# Side-chain swaps in a minibinder for limonene-1,2-epoxide hydrolase

The target is limonene-1,2-epoxide hydrolase from Streptosporangiales.

Target sequence: MKGEVRAKEQDHDHHRPRAVVIRYVEAVRDGDADVIYDSFAADATWHYPGDLPISKTWHGRDAIVDDFLGGMGPILVPGSMTIELVGTIAEGDRVVAEWTSKADTVFGTVYDNRCIGVFTVRDGKITSVVEYSDTRHVAAALFPGHGAPVLARTVQAP

Starting binder: MFYDGNKEFRKEFLIEMMENLMEQFMEEMKEVDEDDGDDDNDEKREEIIEQFLRDFGPLLEVLLAD

A model of the two together, with the target as the first chain:
Amino acid sequence: MKGEVRAKEQDHDHHRPRAVVIRYVEAVRDGDADVIYDSFAADATWHYPGDLPISKTWHGRDAIVDDFLGGMGPILVPGSMTIELVGTIAEGDRVVAEWTSKADTVFGTVYDNRCIGVFTVRDGKITSVVEYSDTRHVAAALFPGHGAPVLARTVQAP
Amino acid sequence: MFYDGNKEFRKEFLIEMMENLMEQFMEEMKEVDEDDGDDDNDEKREEIIEQFLRDFGPLLEVLLAD
Repeated sequence: MKGEVRAKEQDHDHHRPRAVVIRYVEAVRDGDADVIYDSFAADATWHYPGDLPISKTWHGRDAIVDDFLGGMGPILVPGSMTIELVGTIAEGDRVVAEWTSKADTVFGTVYDNRCIGVFTVRDGKITSVVEYSDTRHVAAALFPGHGAPVLARTVQAP
Repeated sequence: MFYDGNKEFRKEFLIEMMENLMEQFMEEMKEVDEDDGDDDNDEKREEIIEQFLRDFGPLLEVLLAD
């Protein structure tokens, strides 16, 4: 009697906080813009760490997706970005996700970072994210002019 | 977190990157000029100039492609 569950009914697990965040990160990995947009509440926030041009609290779904998440696209080598979800830890409506990101840049640098986000999920949507990452690496790879002075740098060994 | 589906570059980021590069370039050249009597100043200037061009060139290409 029990065993004919429509796929749509089993998909209601997408409202659980951990499942929402996993679906979001996988959508970013796969470039699924519709799922990326759908993952956020309209008034969601994303806080990015450090003292870089992107280091602020982004307000609203459109700003998060178009201006923050997509904002670095032109300096990344097309098709070079990879994202891997390492794991999640969830309690209540809070989800900590760990992921890695790698990309080549137009500057000839390689972005290669390990990141954590603390996601809050309400009513099946992400309402806030606080990101933590190695912002010294971000500056060196993505923001020339925010790194160490040229002459103060150690000679890089191959 | 970044996603490469948006091909538009935010002009605010481009402008800030370019301003910071120019400020770093000018400050480092000034420091070399203030170090009178150092025989390797020309080599230092060349290194600063080469790095500036390596960073600034790609940003200019992004701007021109837009």

All structures and binding effects described here are computed predictions, not laboratory measurements.

## 1. Positions 2 and 59

The binder swaps are F to W at position 2 and L to F at position 59. F2 lies against target Y48, I54, M72, Y111 and L142, and L59 against target F107.

With these swaps, the modelled complex seems more loosely bound than the start. Both positions keep their partners, with W2 adding target F68 and F59 adding target P144, but binder M1 leaves target L69. Larger rings may disturb their neighbours even while touching more.

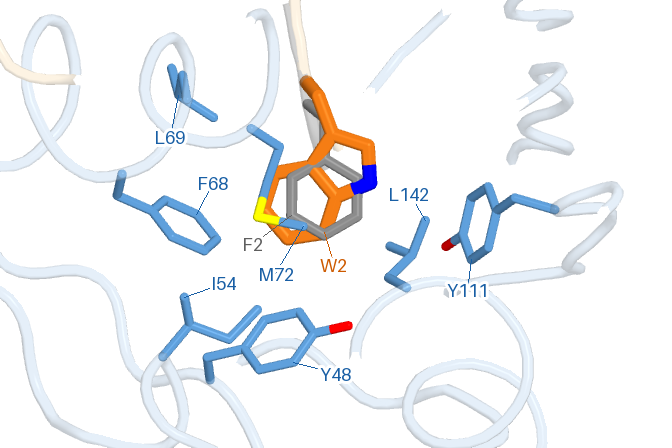
F to W at position 2, with the old side chain gray, the new one orange and target residues, including Y48, F68 and M72, blue. In every panel, a dashed line is a polar contact in that particular model; a bond that most other predictions lack is treated as absent in the text.

## 2. Positions 3, 21, 28 and 47

This variant combines Y to E at position 3, L to T at 21, E to F at 28 and E to I at 47. On the target, Y3 touches G31, I36 and L69; L21 touches P144 and G145; E28 touches P149 and V150; and E47 touches V150 and L151.

The swaps are predicted to make the binder bind worse. The pose shifts, E3 has no lasting partner, T21 only grazes the surface, and F28 and I47 lose target V150. Any of these losses could contribute.

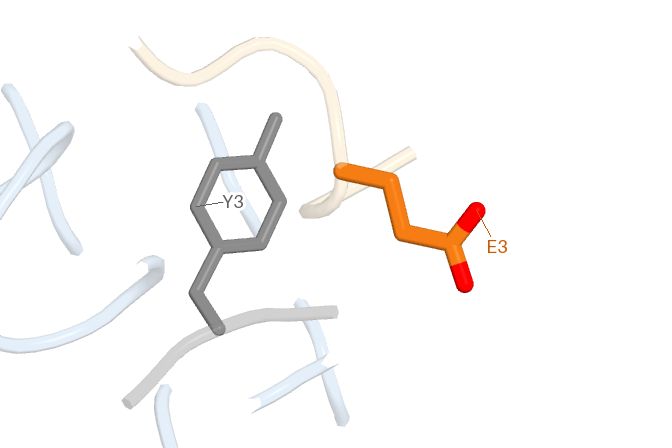
Y to E at position 3, with the old binder laid onto the new pose and no target residue near enough to draw.

## 3. Positions 21 and 51

The swaps are L to W at position 21 and Q to G at position 51. L21, in the first helix, rests on target P144 and G145, while Q51, in the second, meets target V150.

For predicted binding, the pair is very harmful, and the binder cannot be placed reliably. Tryptophan may be too bulky here, or glycine may destabilize its helix.

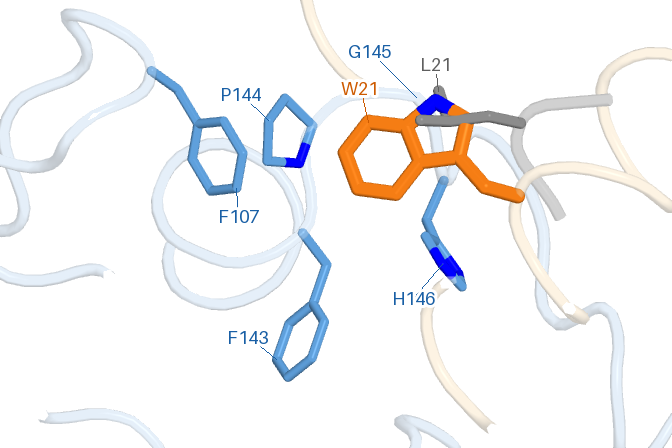
L to W at position 21, beside target F143, P144 and G145.

## 4. Positions 1 and 62

Here we have M to F at position 1 and V to A at position 62. M1 sits among target V28, W46, L69 and W99, its backbone hydrogen-bonded to target E131. V62 touches target P74.

With both swaps, the computed complex seems looser. F1 moves to a patch including target Y48 and I54, which binder F2 gives up, and A62 hardly reaches target P74. The adjacent rings may compete for one site.

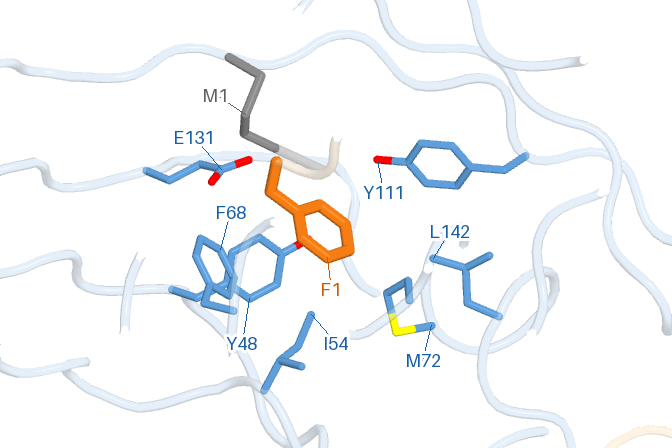
M to F at position 1, with target Y48, I54, F68 and M72.

## 5. Positions 7, 16, 28 and 59

The swaps are K to L at position 7, E to L at 16, E to Q at 28 and L to I at 59. K7 brushes target P74, E16 touches target P53, E28 hydrogen-bonds to the target's V150 backbone, and L59 meets target F107.

Together they are expected to make the binder bind worse. L7 finds target V65 and I59 keeps its partner, but L16 disengages and Q28 loses the hydrogen bond. Binder K44, E47 and Q51 also lose contacts around target V150 and L151, suggesting that E28 helps hold this segment.

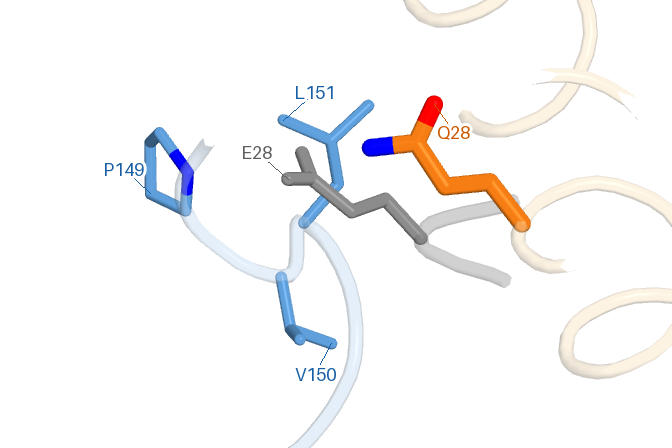
E to Q at position 28, near target P149, V150 and L151.

## 6. Positions 3, 20, 21 and 55

This variant carries Y to H at position 3, N to Q at 20, L to W at 21 and D to Y at 55. Y3 pairs its backbone with that of target L69, N20 hydrogen-bonds to target H146, and L21 and D55 touch target P144.

For modelled binding, the set is very harmful, leaving no trustworthy pose. W21 is a suspect because variant 3 shares it, but neither variant isolates it.

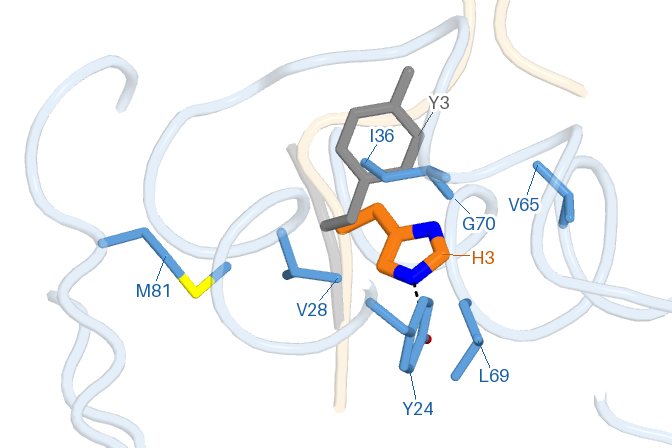
Y to H at position 3, with target I36, L69 and G70.

## 7. Position 59

The only swap is L to V at position 59, where leucine leans on target F107.

With valine, the predicted complex seems about as tightly bound, and the running best stays. V59 still reaches target F107, and binder D4 gains target M81. A smaller hydrophobic side chain apparently suffices.

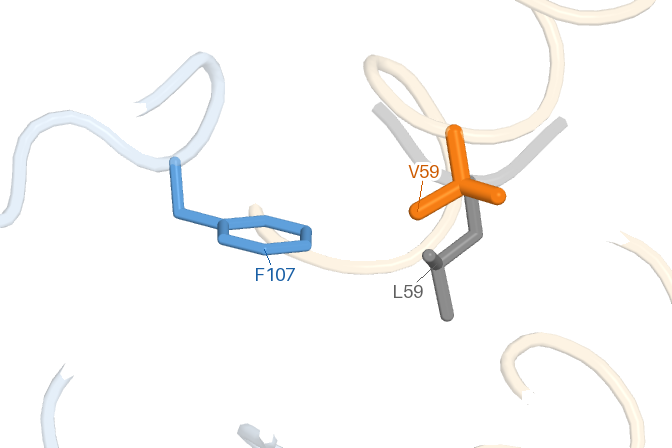
L to V at position 59, beside target F107.

## 8. Positions 8 and 51

The swaps are E to W at position 8 and Q to N at position 51. E8 has no regular partner, while Q51 touches target V150.

In the prediction, they make the binder bind worse. W8 reaches target D66, but N51 loses contact, perhaps because it is shorter. Binder N20 also lets go of target H146, and binder E28 of target P149.

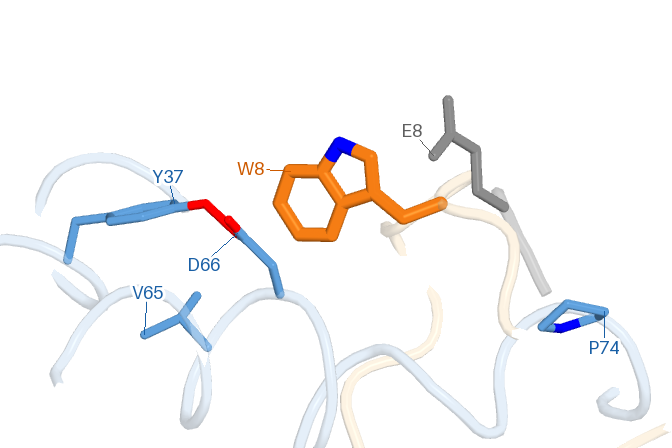
E to W at position 8, near target V65 and D66.

## 9. Positions 3 and 13

Here we have Y to F at position 3 and F to E at position 13. Y3 lies against target G31, I36 and L69, and F13 against target P53, I54 and W58.

For computed binding, the pair is harmful. The pose shifts, F3 moves to target M72, L76, Y111 and L142, binder M1 relocates, and E13 holds nothing steadily. Either swap could be responsible.

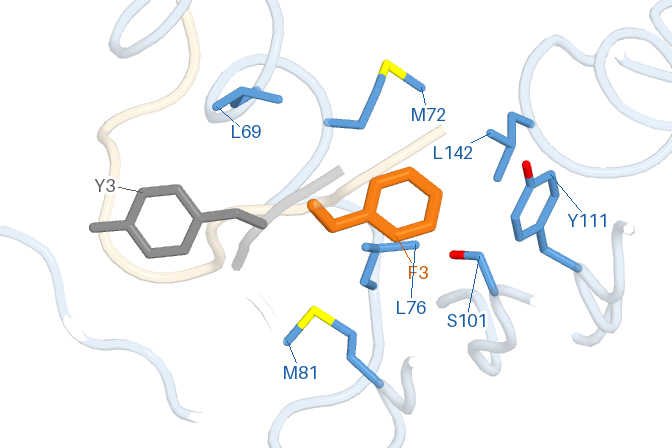
Y to F at position 3, with target M72, L76, Y111 and L142.

## 10. Position 13

Now F to E at position 13 stands alone, replacing the ring that covers target P53, I54 and W58.

With this swap, the modelled complex seems more loosely bound. E13 again finds no stable partner, probably because a charged carboxylate prefers water to this hydrophobic patch.

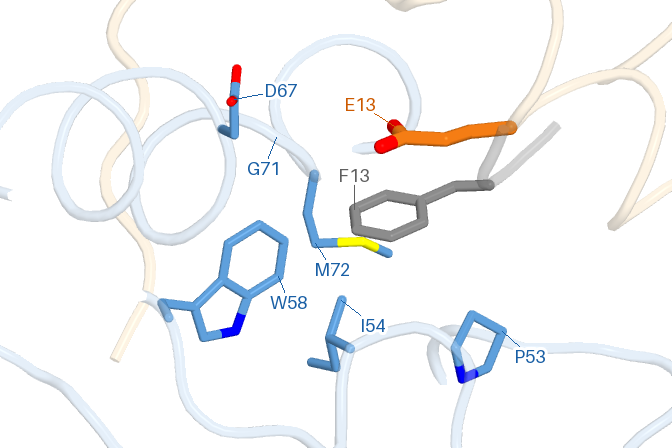
F to E at position 13, near target P53, I54 and W58.

## 11. Positions 7, 13, 28 and 51

The swaps are K to M at position 7, F to Y at 13, E to F at 28 and Q to Y at 51. K7 grazes target P74, F13 covers the patch around target I54, and E28 and Q51 meet target V150.

They are predicted to make the binder bind worse. Its placement is too uncertain for contacts to explain why.

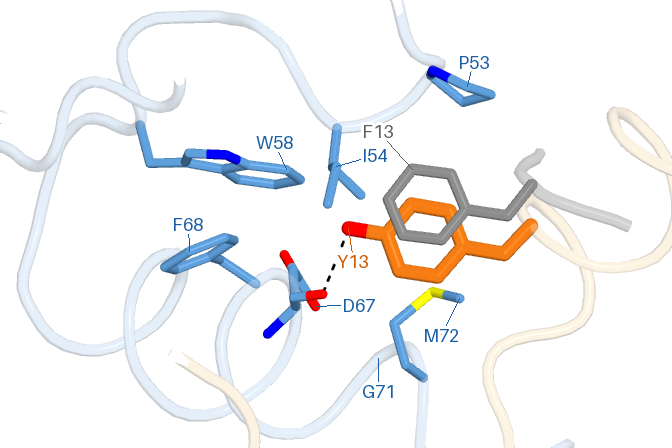
F to Y at position 13, with target P53, I54 and W58.

## 12. Positions 13, 16, 48 and 59

This variant combines F to W at position 13, E to D at 16, I to L at 48 and L to F at 59. F13 and E16 share target P53, I48 touches target V150 and L151, and L59 touches target F107.

For predicted binding, the combination is harmful. L48 and F59 keep their partners, but W13 turns to target M72 and F143, and D16 disengages. Uncovering target P53 may be part of the cost.

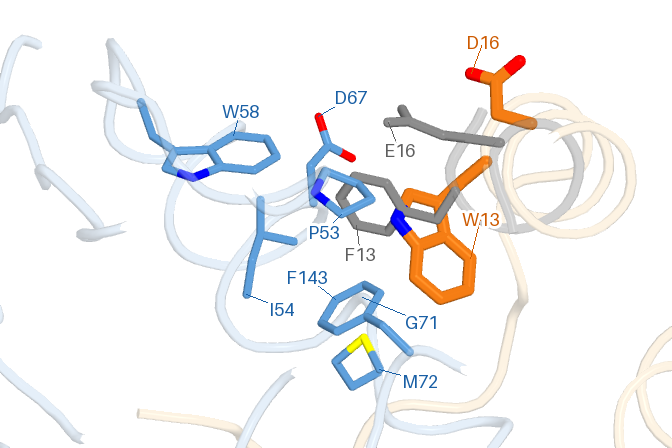
F to W at position 13 and E to D at position 16, with target P53, M72 and F143.

## 13. Position 20

The swap is N to D at position 20. N20 lies against target G145 and H146 and hydrogen-bonds to the histidine.

With aspartate, the computed complex seems more tightly bound, and this variant becomes the running best. D20 keeps the bond to target H146, and binder Q24 gains one to the target's G147 backbone. A carboxylate may be a stronger partner for histidine while taking up about the same space.

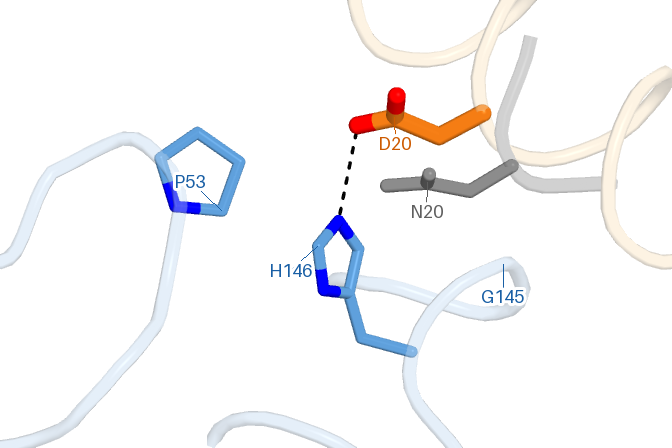
N to D at position 20, beside target G145 and H146.

## 14. Position 1

With D20 carried forward, the swap is M to F at position 1. M1 nestles among target V28, W46, L69 and W99.

The swap is expected to make the binder bind worse. F1 makes only glancing contacts, its backbone bond to target E131 is gone, and binder F2 loses target Y48. In this version of the loop, a rigid ring seems to fit less well than flexible methionine.

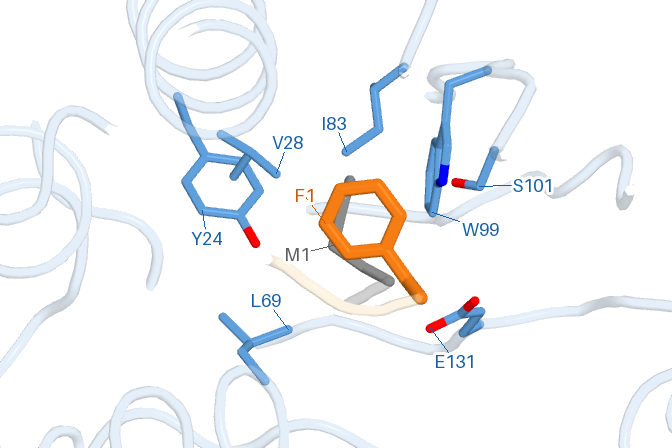
M to F at position 1, with target V28, L69, W99 and E131.

## 15. Positions 1, 3, 10 and 54

The swaps are M to F at position 1, Y to E at 3, R to Q at 10 and R to K at 54. M1 sits by target V28 and W99, Y3 covers target G31, I36 and L69, and R10 forms a salt bridge with target D67. R54 has no lasting contact.

For modelled binding, the set is beneficial, and all four swaps enter the running best. F1 occupies Y3's former patch and touches target A33 and V65, while E3 skims target P78. Q10 hydrogen-bonds to the target's G70 backbone, binder F2 shifts to target M81, and K54 stays free.

M to F is unfavorable alone, so context appears to matter: removing Y3 may make room for F1. No single swap can take the credit.

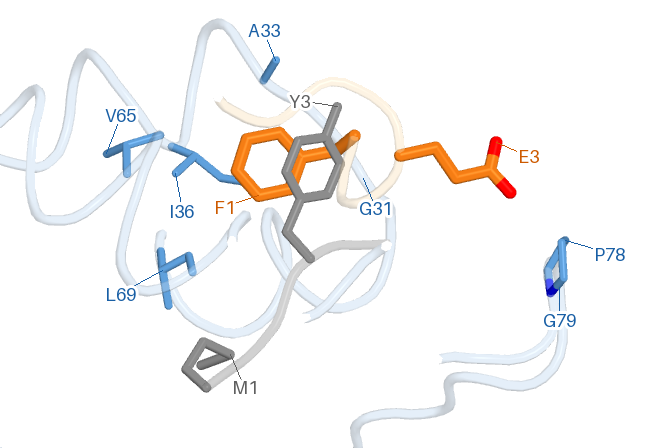
M to F at position 1 and Y to E at position 3, with the old binder laid onto the new pose, near target I36, L69 and P78.

## 16. Position 28

The swap is E to V at position 28. E28 touches target P149 and V150 and hydrogen-bonds to the latter's backbone.

With valine, the predicted complex seems looser than the running best. V28 touches target L151 instead, and binder Q24 loses its bond to target G147. A new salt bridge from binder D55 to target R153 apparently cannot replace the lost hydrogen bonds.

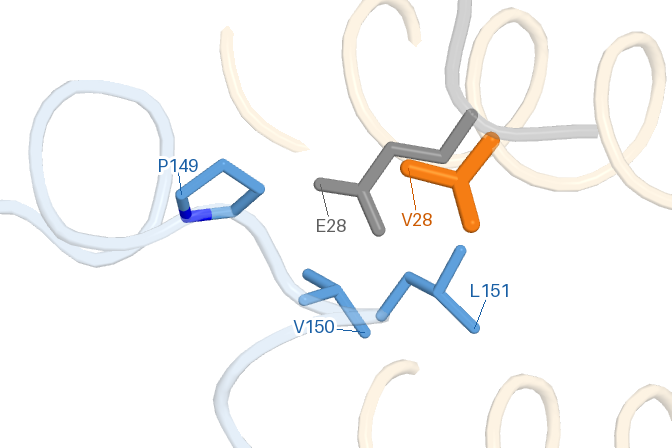
E to V at position 28, near target P149, V150 and L151.

## 17. Positions 13 and 58

The swaps are F to L at position 13 and P to A at position 58. In the running best, F13 touches target P53, I54, G71, M72 and F143, and P58 touches target V106.

They are predicted to make the binder bind better, and both are carried forward. L13 keeps target I54, G71 and M72, A58 adds target F107, and binder E3 hydrogen-bonds to the target's G79 backbone. Leucine may preserve enough hydrophobic cover while replacing proline steadies the second helix, but their effects are not separated.

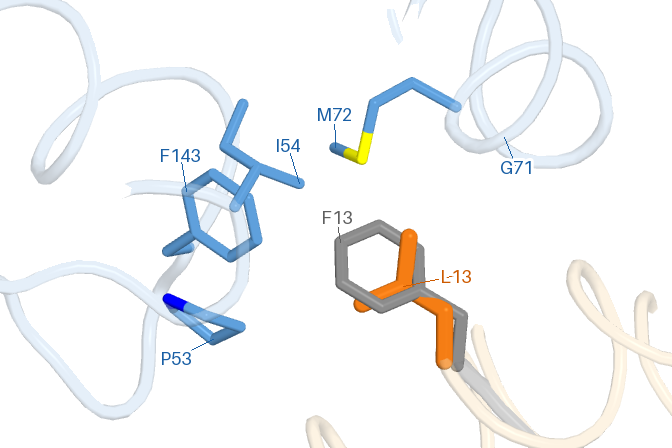
F to L at position 13, with target I54, G71 and M72.

## 18. Position 55

The swap is D to N at position 55, where aspartate rests against target F107 and P144.

For computed binding, it is essentially inconsequential, so D55 stays. N55 keeps both partners, though binder E47 loses target L151. The charge seems to matter little here.

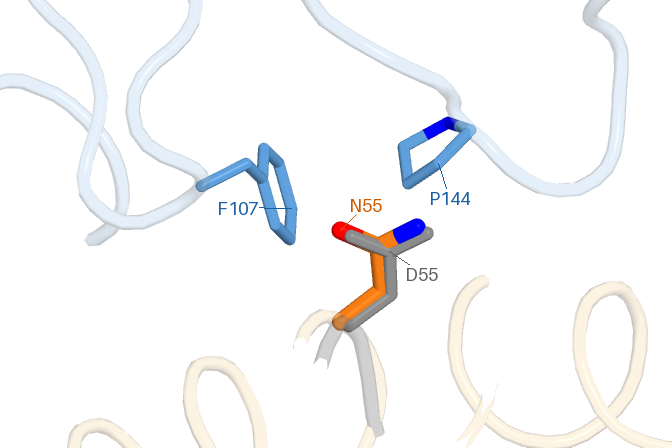
D to N at position 55, beside target F107 and P144.

## The overall best and what the target wants

Variant 17 is the overall best, predicted to bind far better than the start, with a confidently modelled interface. It carries F1, E3, Q10, L13, D20, K54 and A58.

Final binder: FFEDGNKEFQKELLIEMMEDLMEQFMEEMKEVDEDDGDDDNDEKREEIIEQFLKDFGALLEVLLAD

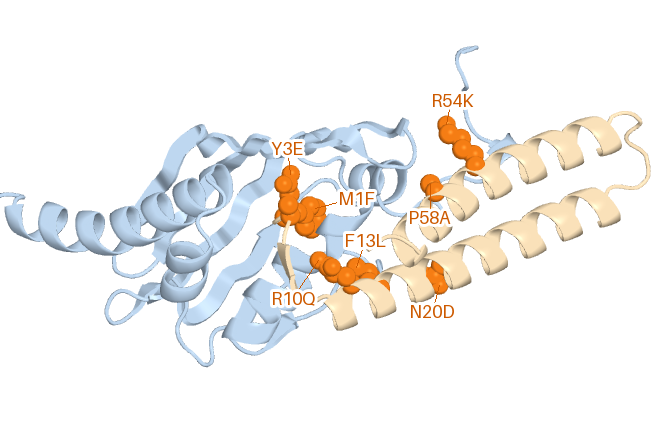
The whole final complex, with the target pale blue, the binder pale orange and side chains that differ from the start as orange spheres.

The predictions favor hydrophobic side chains at the tip of the binder's opening loop. In the final model, F1 covers target I54, M72, Y111 and L142, while F2 covers target G31, A33, I36 and L69. These residues change places between models, so their exact seats are uncertain and the loop is best treated as a unit.

Along the first helix, the predictions favor a moderately sized hydrophobic residue at position 13, with M17 and L21 lying over the target's F143 to G145 stretch. Polar side chains supply the hydrogen bonds: D20 to target H146, and Q10, Q24 and E28 to the target backbone at G70, G147 and V150. On the second helix, K44, E47, I48 and Q51 cover target V150 and L151, while modest nonpolar residues at 58 and 59 suit target F107.

The predictions argue against glutamate at binder position 13, losing the carboxylate at 28, and introducing F1 with the rest of the loop unchanged. Tryptophan at 21 and shorter residues at 51 also look risky, though both appear only in combinations. Every variant that adds a tryptophan is predicted to bind worse, so extra bulk is a poor guide to a better fit here.